The target is the nascent polypeptide-associated complex protein from Archaea, or possibly one domain of it. Its site combines helices and loops, with acidic side chains set among hydrophobic ones. The binder is an antibody Fv.

Target sequence: MFKMNPSDMKKMMKRMGINVDVEEVKDAERVLIETSGDKNFVVEQPSVTFLKMKGQTIIYVIGSLKEIEKEETTHQKRELEILEDDVQLVAAEAGVSLEEARKALEITNGDIAQAIMLLSAKKG

Starting design: VH: QVQLQQSGPRLVRPSQTLSLTCAISGDSVTNNSYSWSWIRQSPSRGLEWLGRTFYVGRALNYYAVSVKSRITVNPDTSRNQFTLQLNSVTPEDTALYYCARAPLKSRRDGVFAYWGQGTLVTVSS VL: QSALTQPASVSGSPGQSITISCTGTSSDSGSVKYVSWYQQHPDKAPKVLLYDVSKRPSGVSSRFSGSKSGNTASLTISGLQAEDQADYHCSSPGSALTVVFGGGTKLTVL

Predicted complex (target, then binder):
């Protein structure tokens, strides 16, 4: 609920005798907080502002905070999602089971041609 | 940089075969990271993906259901190009034809970042 | 194959935001998968604006954003400009390395 634009933040800090350089991060898409615990946190479509002081930077992030599971981090999630139709295609073209085709697509990070070639080379 | 250069006749008679060629520079038709497609555009149907070819030690081909019985897309590795043959054409095949390249990666095999210049083919008596 | 339905036309004034929808059929589930969006000016080949629903290629303005909800993908253009007047197409992967395009949307900037 607390909101303050960068100009107001700079004025408030100057009133308290603190000189800061205020920088808004344009087009921030998300902020990911990775923890040592069992969950991570994400803010989608955030408002992000840097308050740069001598020796320190404070980062303000405004938006809806969401807890996510460790395996749901955007990087891991995007890299592992493979279309089922592609698994079926690779299985048919390489003459292998769906399970084998899925593993090959996971190993090749979704690369269909490399998955087919990988499965063909293993038969040699 | 990758460039796709199209060639082929602009007028084809009904019942004949429409044949187009797409020459590739800056890449290889056997590059197994990519597939090579033909896409056409008409006022009545908009953009329509027709088919693709790609290489994994052999050529593999996939075609749209609407043209599957009439279409062939072949790579030509010696000339670094690929071709479209569409048999038994009718006036409904009149369209602006494009060749295009897309990755062979799950979720991204429909992302066409490189296109030929387009060839308007008229099917008419 | 499932068709992707787009509105035939949309319009907006400079500075406004507009949204173009791309809806798949629900007859066989999930026909709107990893949508791409293309911008096409007259006499030019389409140019990719977004892929994987919301990702922008290098050089595409952040005024273009994408989202998906259920079986509908959306392209949003904020801060509308005259040069945004063009045709816009969505596409989605089909089965077995096939590709489906939407019917296209003509955007007019008034």
């Amino acid at each position: 609920m607390f909101k303050m634009n960068p100009s107001d933040m700079k004025k408030m800090m100057k009133r308290m005798g603190i000189n800061v350089d205020v920088e808004e991060v344009k087009d921030a898409e998300r902020v990911l907080i990775e923890t040592s615990g069992d969950k991570n946190f994400v803010v989608e479509q955030p408002s992000v502002t840097f308050l740069k002081m001598k020796g320190q930077t404070i980062i303000y992030v405004i938006g809806s905070l969401k807890e996510i599971e460790k395996e749901e981090t955007t990087h891991q999630k995007r890299e592992l999602e493979i279309l089922e139709d592609d698994v079926q295609l690779v299985a048919a073209e390489a003459g292998v089971s769906l399970e084998e085709a899925r593993k090959a697509l996971e190993i090749t990070n979704g690369d269909i041609a490399q998955a087919i070639m990988l499965l063909s080379a293993k038969k040699g | 940089q990758v460039q796709l250069q199209q060639s082929g006749p602009r007028l084809v008679r009904p019942s004949q075969t429409l044949s187009l060629t797409c020459a590739i520079s800056g890449d290889s038709v056997t590059n197994n990271s990519y597939s090579w497609s033909w896409i056409r555009q008409s006022p009545s149907r908009g953009l329509e993906w027709l088919g693709r070819t790609f290489y994994v030690g052999r050529a593999l081909n996939y075609y749209a259901v609407s043209v599957k019985s009439r279409i062939t897309v072949n790579p030509d590795t010696s000339r670094n190009q690929f071709t479209l043959q569409l048999n038994s054409v009718t006036p409904e095949d009149t369209a602006l034809y494009y060749c295009a390249r897309a990755p062979l990666k799950s979720r991204r095999d429909g992302v066409f970042a490189y296109w030929g210049q387009g060839t308007l083919v008229t099917v008419s008596s | 194959q499932s068709a992707l339905t787009q509105p035939a036309s949309v319009s907006g004034s400079p500075g406004q935001s507009i949204t173009i929808s791309c809806t798949g059929t629900s007859s066989d589930s999930g026909s709107v998968k990893y949508v791409s969006w293309y911008q096409q000016h007259p006499d030019k080949a389409p140019k990719v604006l977004l892929y994987d629903v919301s990702k922008r290629p290098s050089g595409v303005s952040s005024r273009f954003s994408g989202s998906k909800s259920g079986n509908t993908a959306s392209l949003t253009i904020s801060g509308l400009q005259a040069e945004d007047q063009a045709d816009y197409h969505c596409s989605s992967p089909g089965s077995a390395l096939t590709v489906v395009f939407g019917g296209g949307t003509k955007l007019t900037v008034l």

Numbering is sequential along each chain and follows no antibody scheme. All structures here are computed, and the effects on binding are estimates that no experiment has tested. Each candidate is made from and compared with the reference, the best design so far.

VL Ala96, in CDR-L3, grazes target Asp85 and Leu89. How would you characterise the binding outcome of VL Ala96 to Val?

Prediction: Impaired binding. The candidate has no reliable modelled placement and is dropped. A branched side chain may be too bulky this close to the target helix.

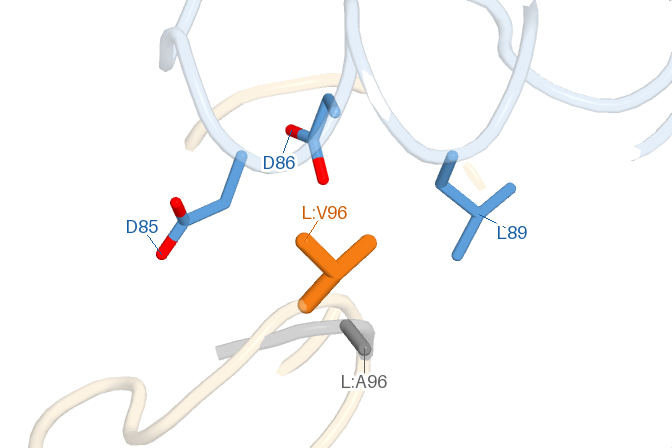
VL Ala96 (gray) to Val (orange), with target Asp85, Asp86 and Leu89 in blue. Dashes in these pictures mark polar contacts in a single prediction; the discussion ignores those that don't recur across predictions.

In CDR-H3, VH Lys105 rests against target Asn109 and hydrogen-bonds to its backbone, while VH Gly110 has no lasting contact. VL Lys55 (CDR-L2) lies near the similarly charged target Arg78, and VL Ser95 (CDR-L3) brushes target Asp85. Together, do VH Lys105 to Ile, VH Gly110 to Ser, VL Lys55 to Arg and VL Ser95 to Pro weaken or strengthen binding?

Prediction: They strengthen it, and all four enter the reference. VH Ile105 forms a backbone hydrogen bond with target Asp111. VL Arg55 bonds to the backbone of target Gln76 and lies against Arg78 despite their like charges. The other two mutated residues gain no contacts.

The binder shifts, giving VH Arg107 salt bridges to target Asp85 and Asp86 but losing bonds to the target backbone at Leu83 and Ile112. This candidate alone cannot show which mutation helps.

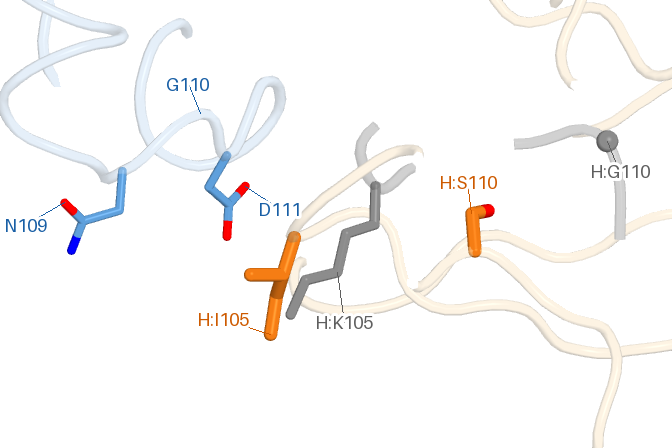
VH Lys105 to Ile and VH Gly110 to Ser, with target Asn109, Gly110 and Asp111.

VL Asp28, in CDR-L1, makes no regular contact with the target. What does VL Asp28 to Gln do to affinity?

Prediction: Nothing meaningful, so the reference stands. Gln finds no partner either, which suggests that the charge here matters little.

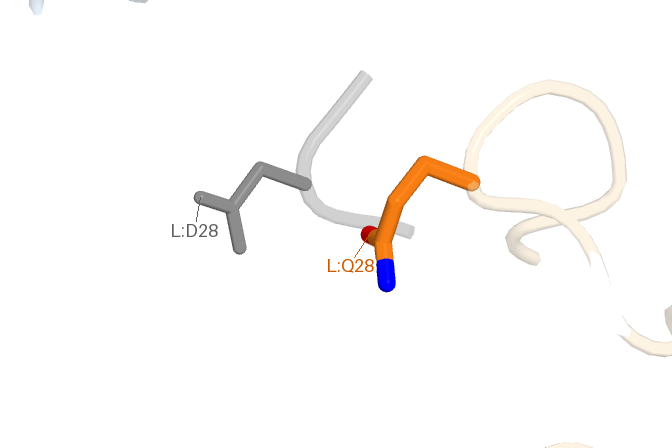
VL Asp28 to Gln, with no target residue near enough to show.

VH Leu60, in CDR-H2, leans on target Glu93. How does binding fare with VH Leu60 to Gln?

Prediction: Severely impaired binding, and Leu stays. The Fv no longer docks convincingly. Leu probably covers the nonpolar stem of the glutamate, a job that suits a polar amide less well.

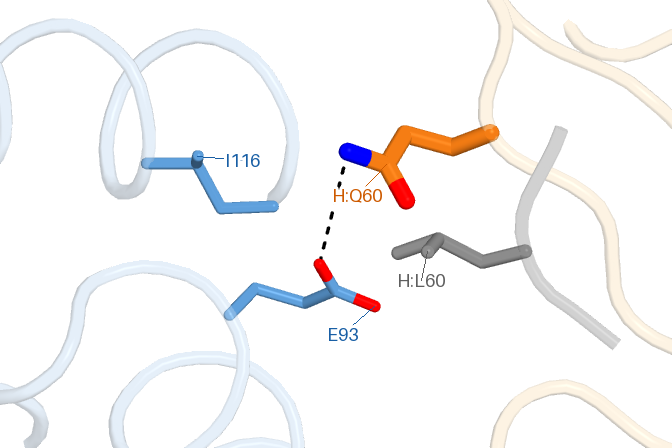
VH Leu60 to Gln, with target Glu93 and Ile116.

VH Val56, also in CDR-H2, nestles against target Ala113, Ile116 and Met117. Does VH Val56 to Met weaken or strengthen binding?

Prediction: It weakens it greatly, and Val is kept. No dependable complex emerges. Both residues are hydrophobic, so the likely problem is shape: the longer Met may not fit where compact Val meets the helix.

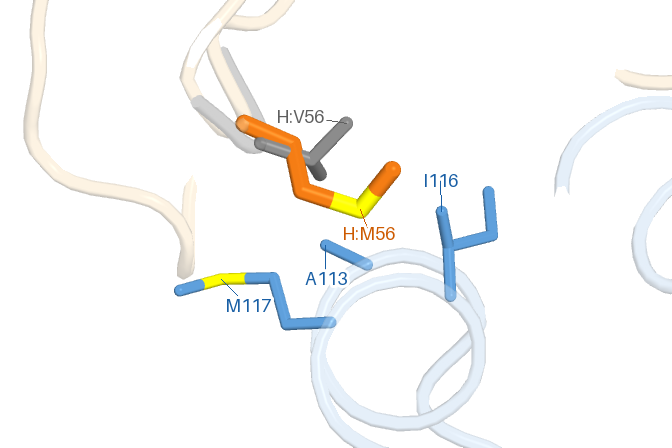
VH Val56 to Met, with target Ala113, Ile116 and Met117.

In CDR-H1, VH Thr30 has no stable contact, while VH Asn32 hydrogen-bonds to target Gln114 and touches Met117. VH Ile105 bonds to the backbone of target Asp111, and VL Arg55 meets target Gln76 and Arg78. What do VH Thr30 to Asn, VH Asn32 to Asp, VH Ile105 to Ser and VL Arg55 to Lys jointly do to affinity?

Prediction: They lower it sharply, and none is kept. The binder's placement is too uncertain to read contacts from. Three contacting residues change at once, so the loss cannot be pinned on one.

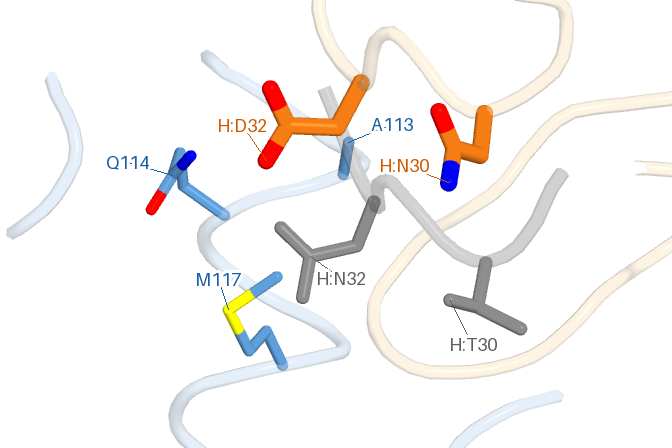
VH Asn32 to Asp and VH Thr30 to Asn, with target Ala113, Gln114 and Met117.

VL Arg55 hydrogen-bonds to the backbone of target Gln76 and lies along Arg78. How would you characterise the outcome of VL Arg55 to Lys alone?

Prediction: Impaired binding, so Arg remains. Lys holds neither contact. The salt bridge from VL Asp52 to target Arg78 also goes, as does the bond from VH Arg108 to the backbone of target Glu79. In this reference, the broad guanidinium group may help to position the target loop.

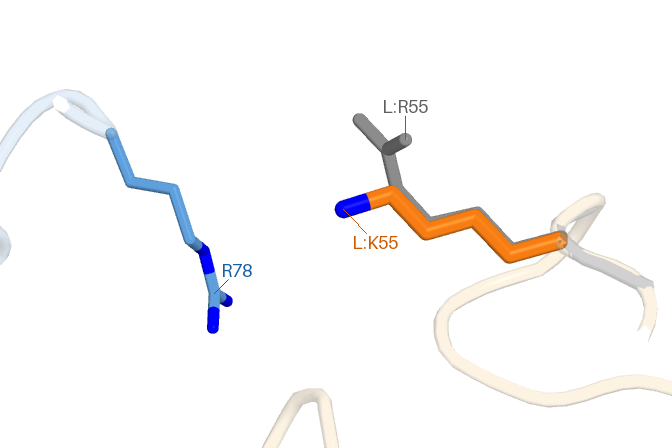
VL Arg55 to Lys, with target Arg78.

VH Arg107, in CDR-H3, touches target Leu83 and forms salt bridges with Asp85 and Asp86. Does VH Arg107 to Gly weaken or strengthen binding?

Prediction: It strengthens it, and this candidate becomes the reference. Gly only skims target Leu83 and Asp86, but the binder resettles. VH Leu104 and VH Ser106 regain their bonds to the backbone of target Ile112 and Leu83, respectively, and VH Ile105 meets target Gly110.

Glycine's flexibility may let the loop seat better. That apparently outweighs losing the Arg salt bridges, the bond from VH Asn32 to target Gln114 and a salt bridge from VH Asp109 to target Arg78.

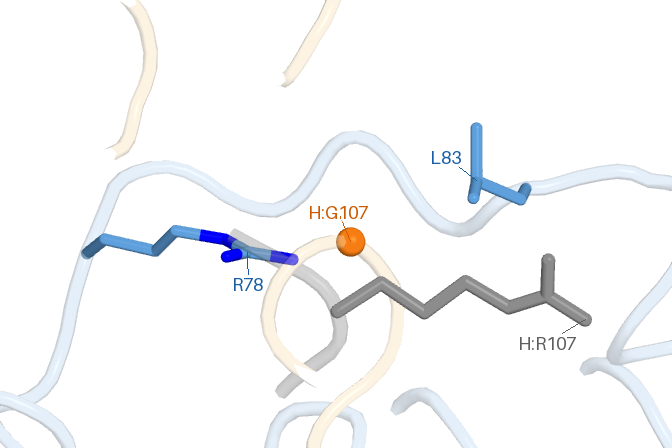
VH Arg107 to Gly, with target Arg78 and Leu83.

VH Pro103, in CDR-H3, has no sustained contact with the target. What does VH Pro103 to Asp do to affinity?

Prediction: It lowers it, and Pro is retained. Asp gains no partner, and the binder moves. The backbone bond to target Ile112 passes from VH Leu104 to VH Ile105, and VH Val56 loses target Met117, although some new contacts form. The rigid Pro may hold the loop in a favorable shape.

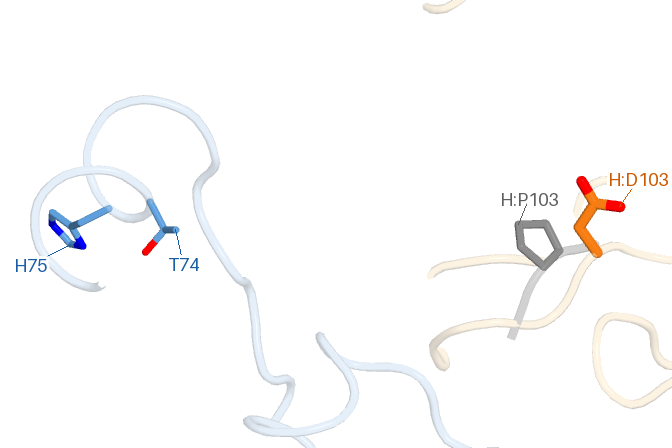
VH Pro103 to Asp, with target Thr74 and His75.

VL Tyr51 is a framework residue without a consistent target contact. What is the binding outcome of VL Tyr51 to Asn?

Prediction: Impaired binding, and the reference stands. The binder shifts, although Asn does not engage the target either. The contacts do not explain the loss.

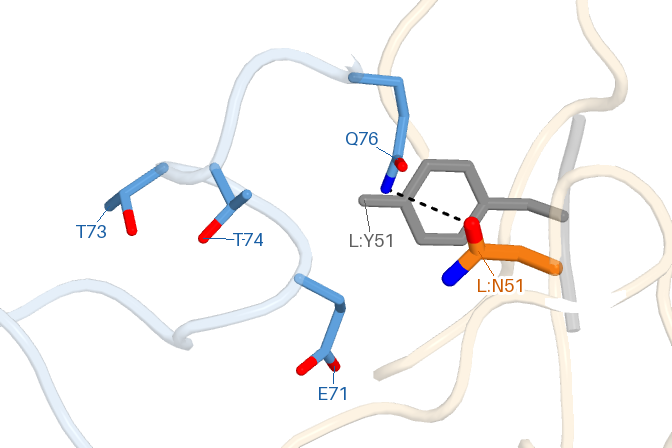
VL Tyr51 to Asn, with target Glu71, Thr73, Thr74 and Gln76.

VL Ser29, in CDR-L1, has no regular partner on the target. Does VL Ser29 to Val weaken or strengthen binding?

Prediction: Neither; it is about steady, and Ser stays. Val also makes no lasting contact, so its hydrophobic surface probably has nothing to cover.

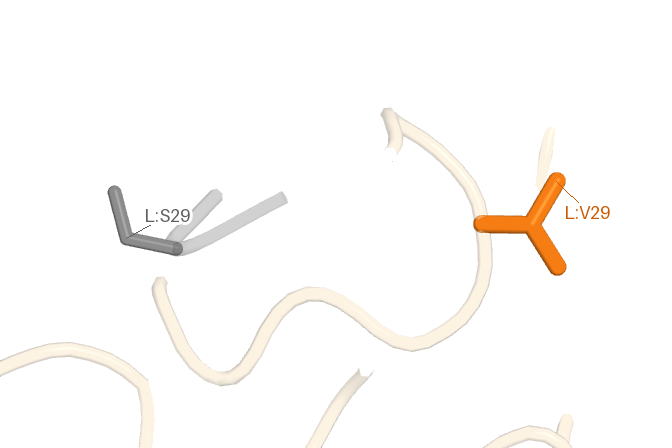
VL Ser29 to Val, with no target residue close enough to draw.

VL Lys33, in CDR-L1, lies against target Glu81 and forms a salt bridge with it. What does VL Lys33 to Glu do to affinity?

Prediction: It lowers it, and the candidate is set aside. The contact disappears and the binder shifts, probably because reversing the charge turns attraction into repulsion.

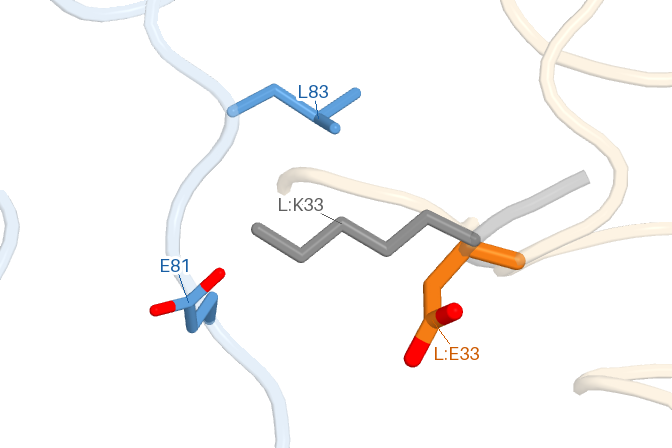
VL Lys33 to Glu, with target Glu81 and Leu83.

VH Val111, in CDR-H3, forms no persistent contact with the target. How would you characterise the outcome of VH Val111 to Gln?

Prediction: Essentially unchanged binding, so the reference holds. The binder moves, but Gln picks up no contact. The position seems to tolerate a polar side chain.

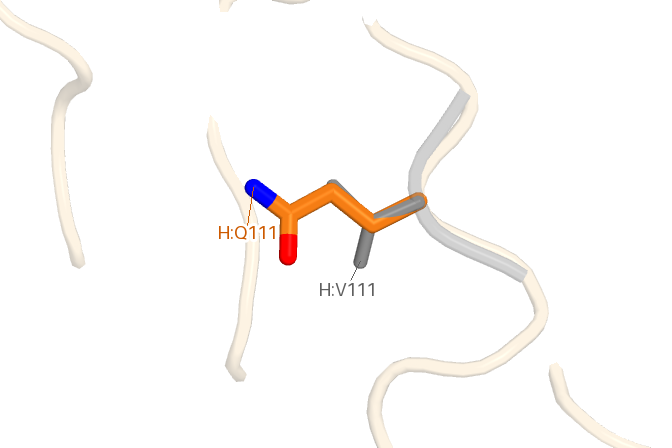
VH Val111 to Gln, with no target residue in drawing range.

VH Asp109, in CDR-H3, sits near target Asp86, which is also negative. Does VH Asp109 to Ala weaken or strengthen binding?

Prediction: It strengthens it, and Ala joins the reference. Ala makes no stable contact itself, while framework VH Tyr62 now presses against target Glu93. Relief of charge repulsion is the likely reason.

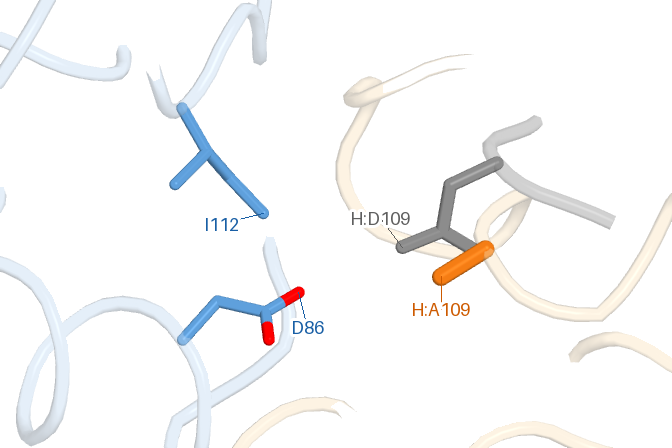
VH Asp109 to Ala, with target Asp86 and Ile112.

In the current reference, VL Arg55 only hydrogen-bonds to target Gln76. What does VL Arg55 to Lys do to affinity here?

Prediction: Nothing meaningful, and Arg stays. Lys again has no lasting contact. The same mutation may cost less than before because Arg no longer lies against target Arg78 and so has less to lose.

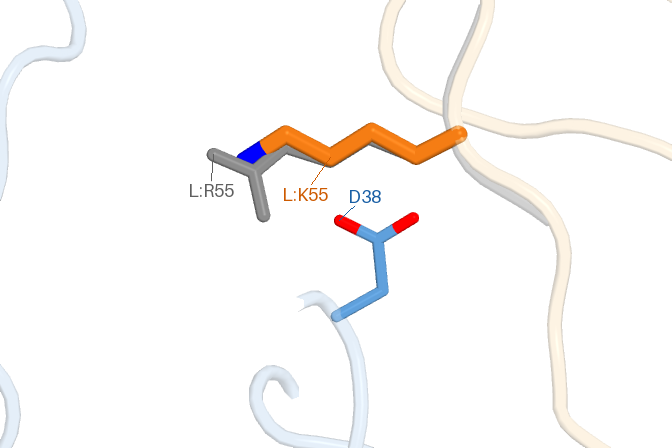
VL Arg55 to Lys, with target Asp38.

The best design overall carries VH Lys105 to Ile, Arg107 to Gly, Asp109 to Ala and Gly110 to Ser, with VL Lys55 to Arg and Ser95 to Pro. It is predicted to bind far better than the start, through a confidently modelled interface.

Final design: VH: QVQLQQSGPRLVRPSQTLSLTCAISGDSVTNNSYSWSWIRQSPSRGLEWLGRTFYVGRALNYYAVSVKSRITVNPDTSRNQFTLQLNSVTPEDTALYYCARAPLISGRASVFAYWGQGTLVTVSS VL: QSALTQPASVSGSPGQSITISCTGTSSDSGSVKYVSWYQQHPDKAPKVLLYDVSRRPSGVSSRFSGSKSGNTASLTISGLQAEDQADYHCSSPGPALTVVFGGGTKLTVL

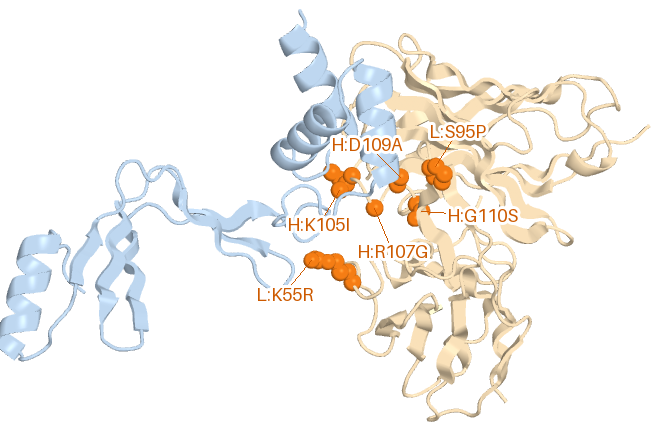
The final complex, with the target pale blue, the binder pale orange and side chains that differ from the start as orange spheres.

The predictions favor a CDR-H3 that hydrogen-bonds to the target backbone: VH Leu104 to target Ile112, and VH Ser106 to target Leu83 and Gly110, with a further bond to Asp86. They prefer Pro at VH 103, Gly at VH 107 and neutral Ala at VH 109 around those contacts.

On the helices, they favor compact VH Val56 against target Ala113, Ile116 and Met117, and nonpolar VH Leu60 on target Glu93, which also pairs with VH Arg58 and VH Tyr62. VH Asn32 bonds to target Gln114. Positive VL Lys33 suits target Glu81, while VL Tyr34 and VL Pro93 cover target Leu83 and VL Leu97 covers target Leu89.

The models argue against extra bulk at VH 56 or VL 96, a polar residue at VH 60, Asn in place of VL Tyr51, and acidic side chains facing target Glu81 or Asp86.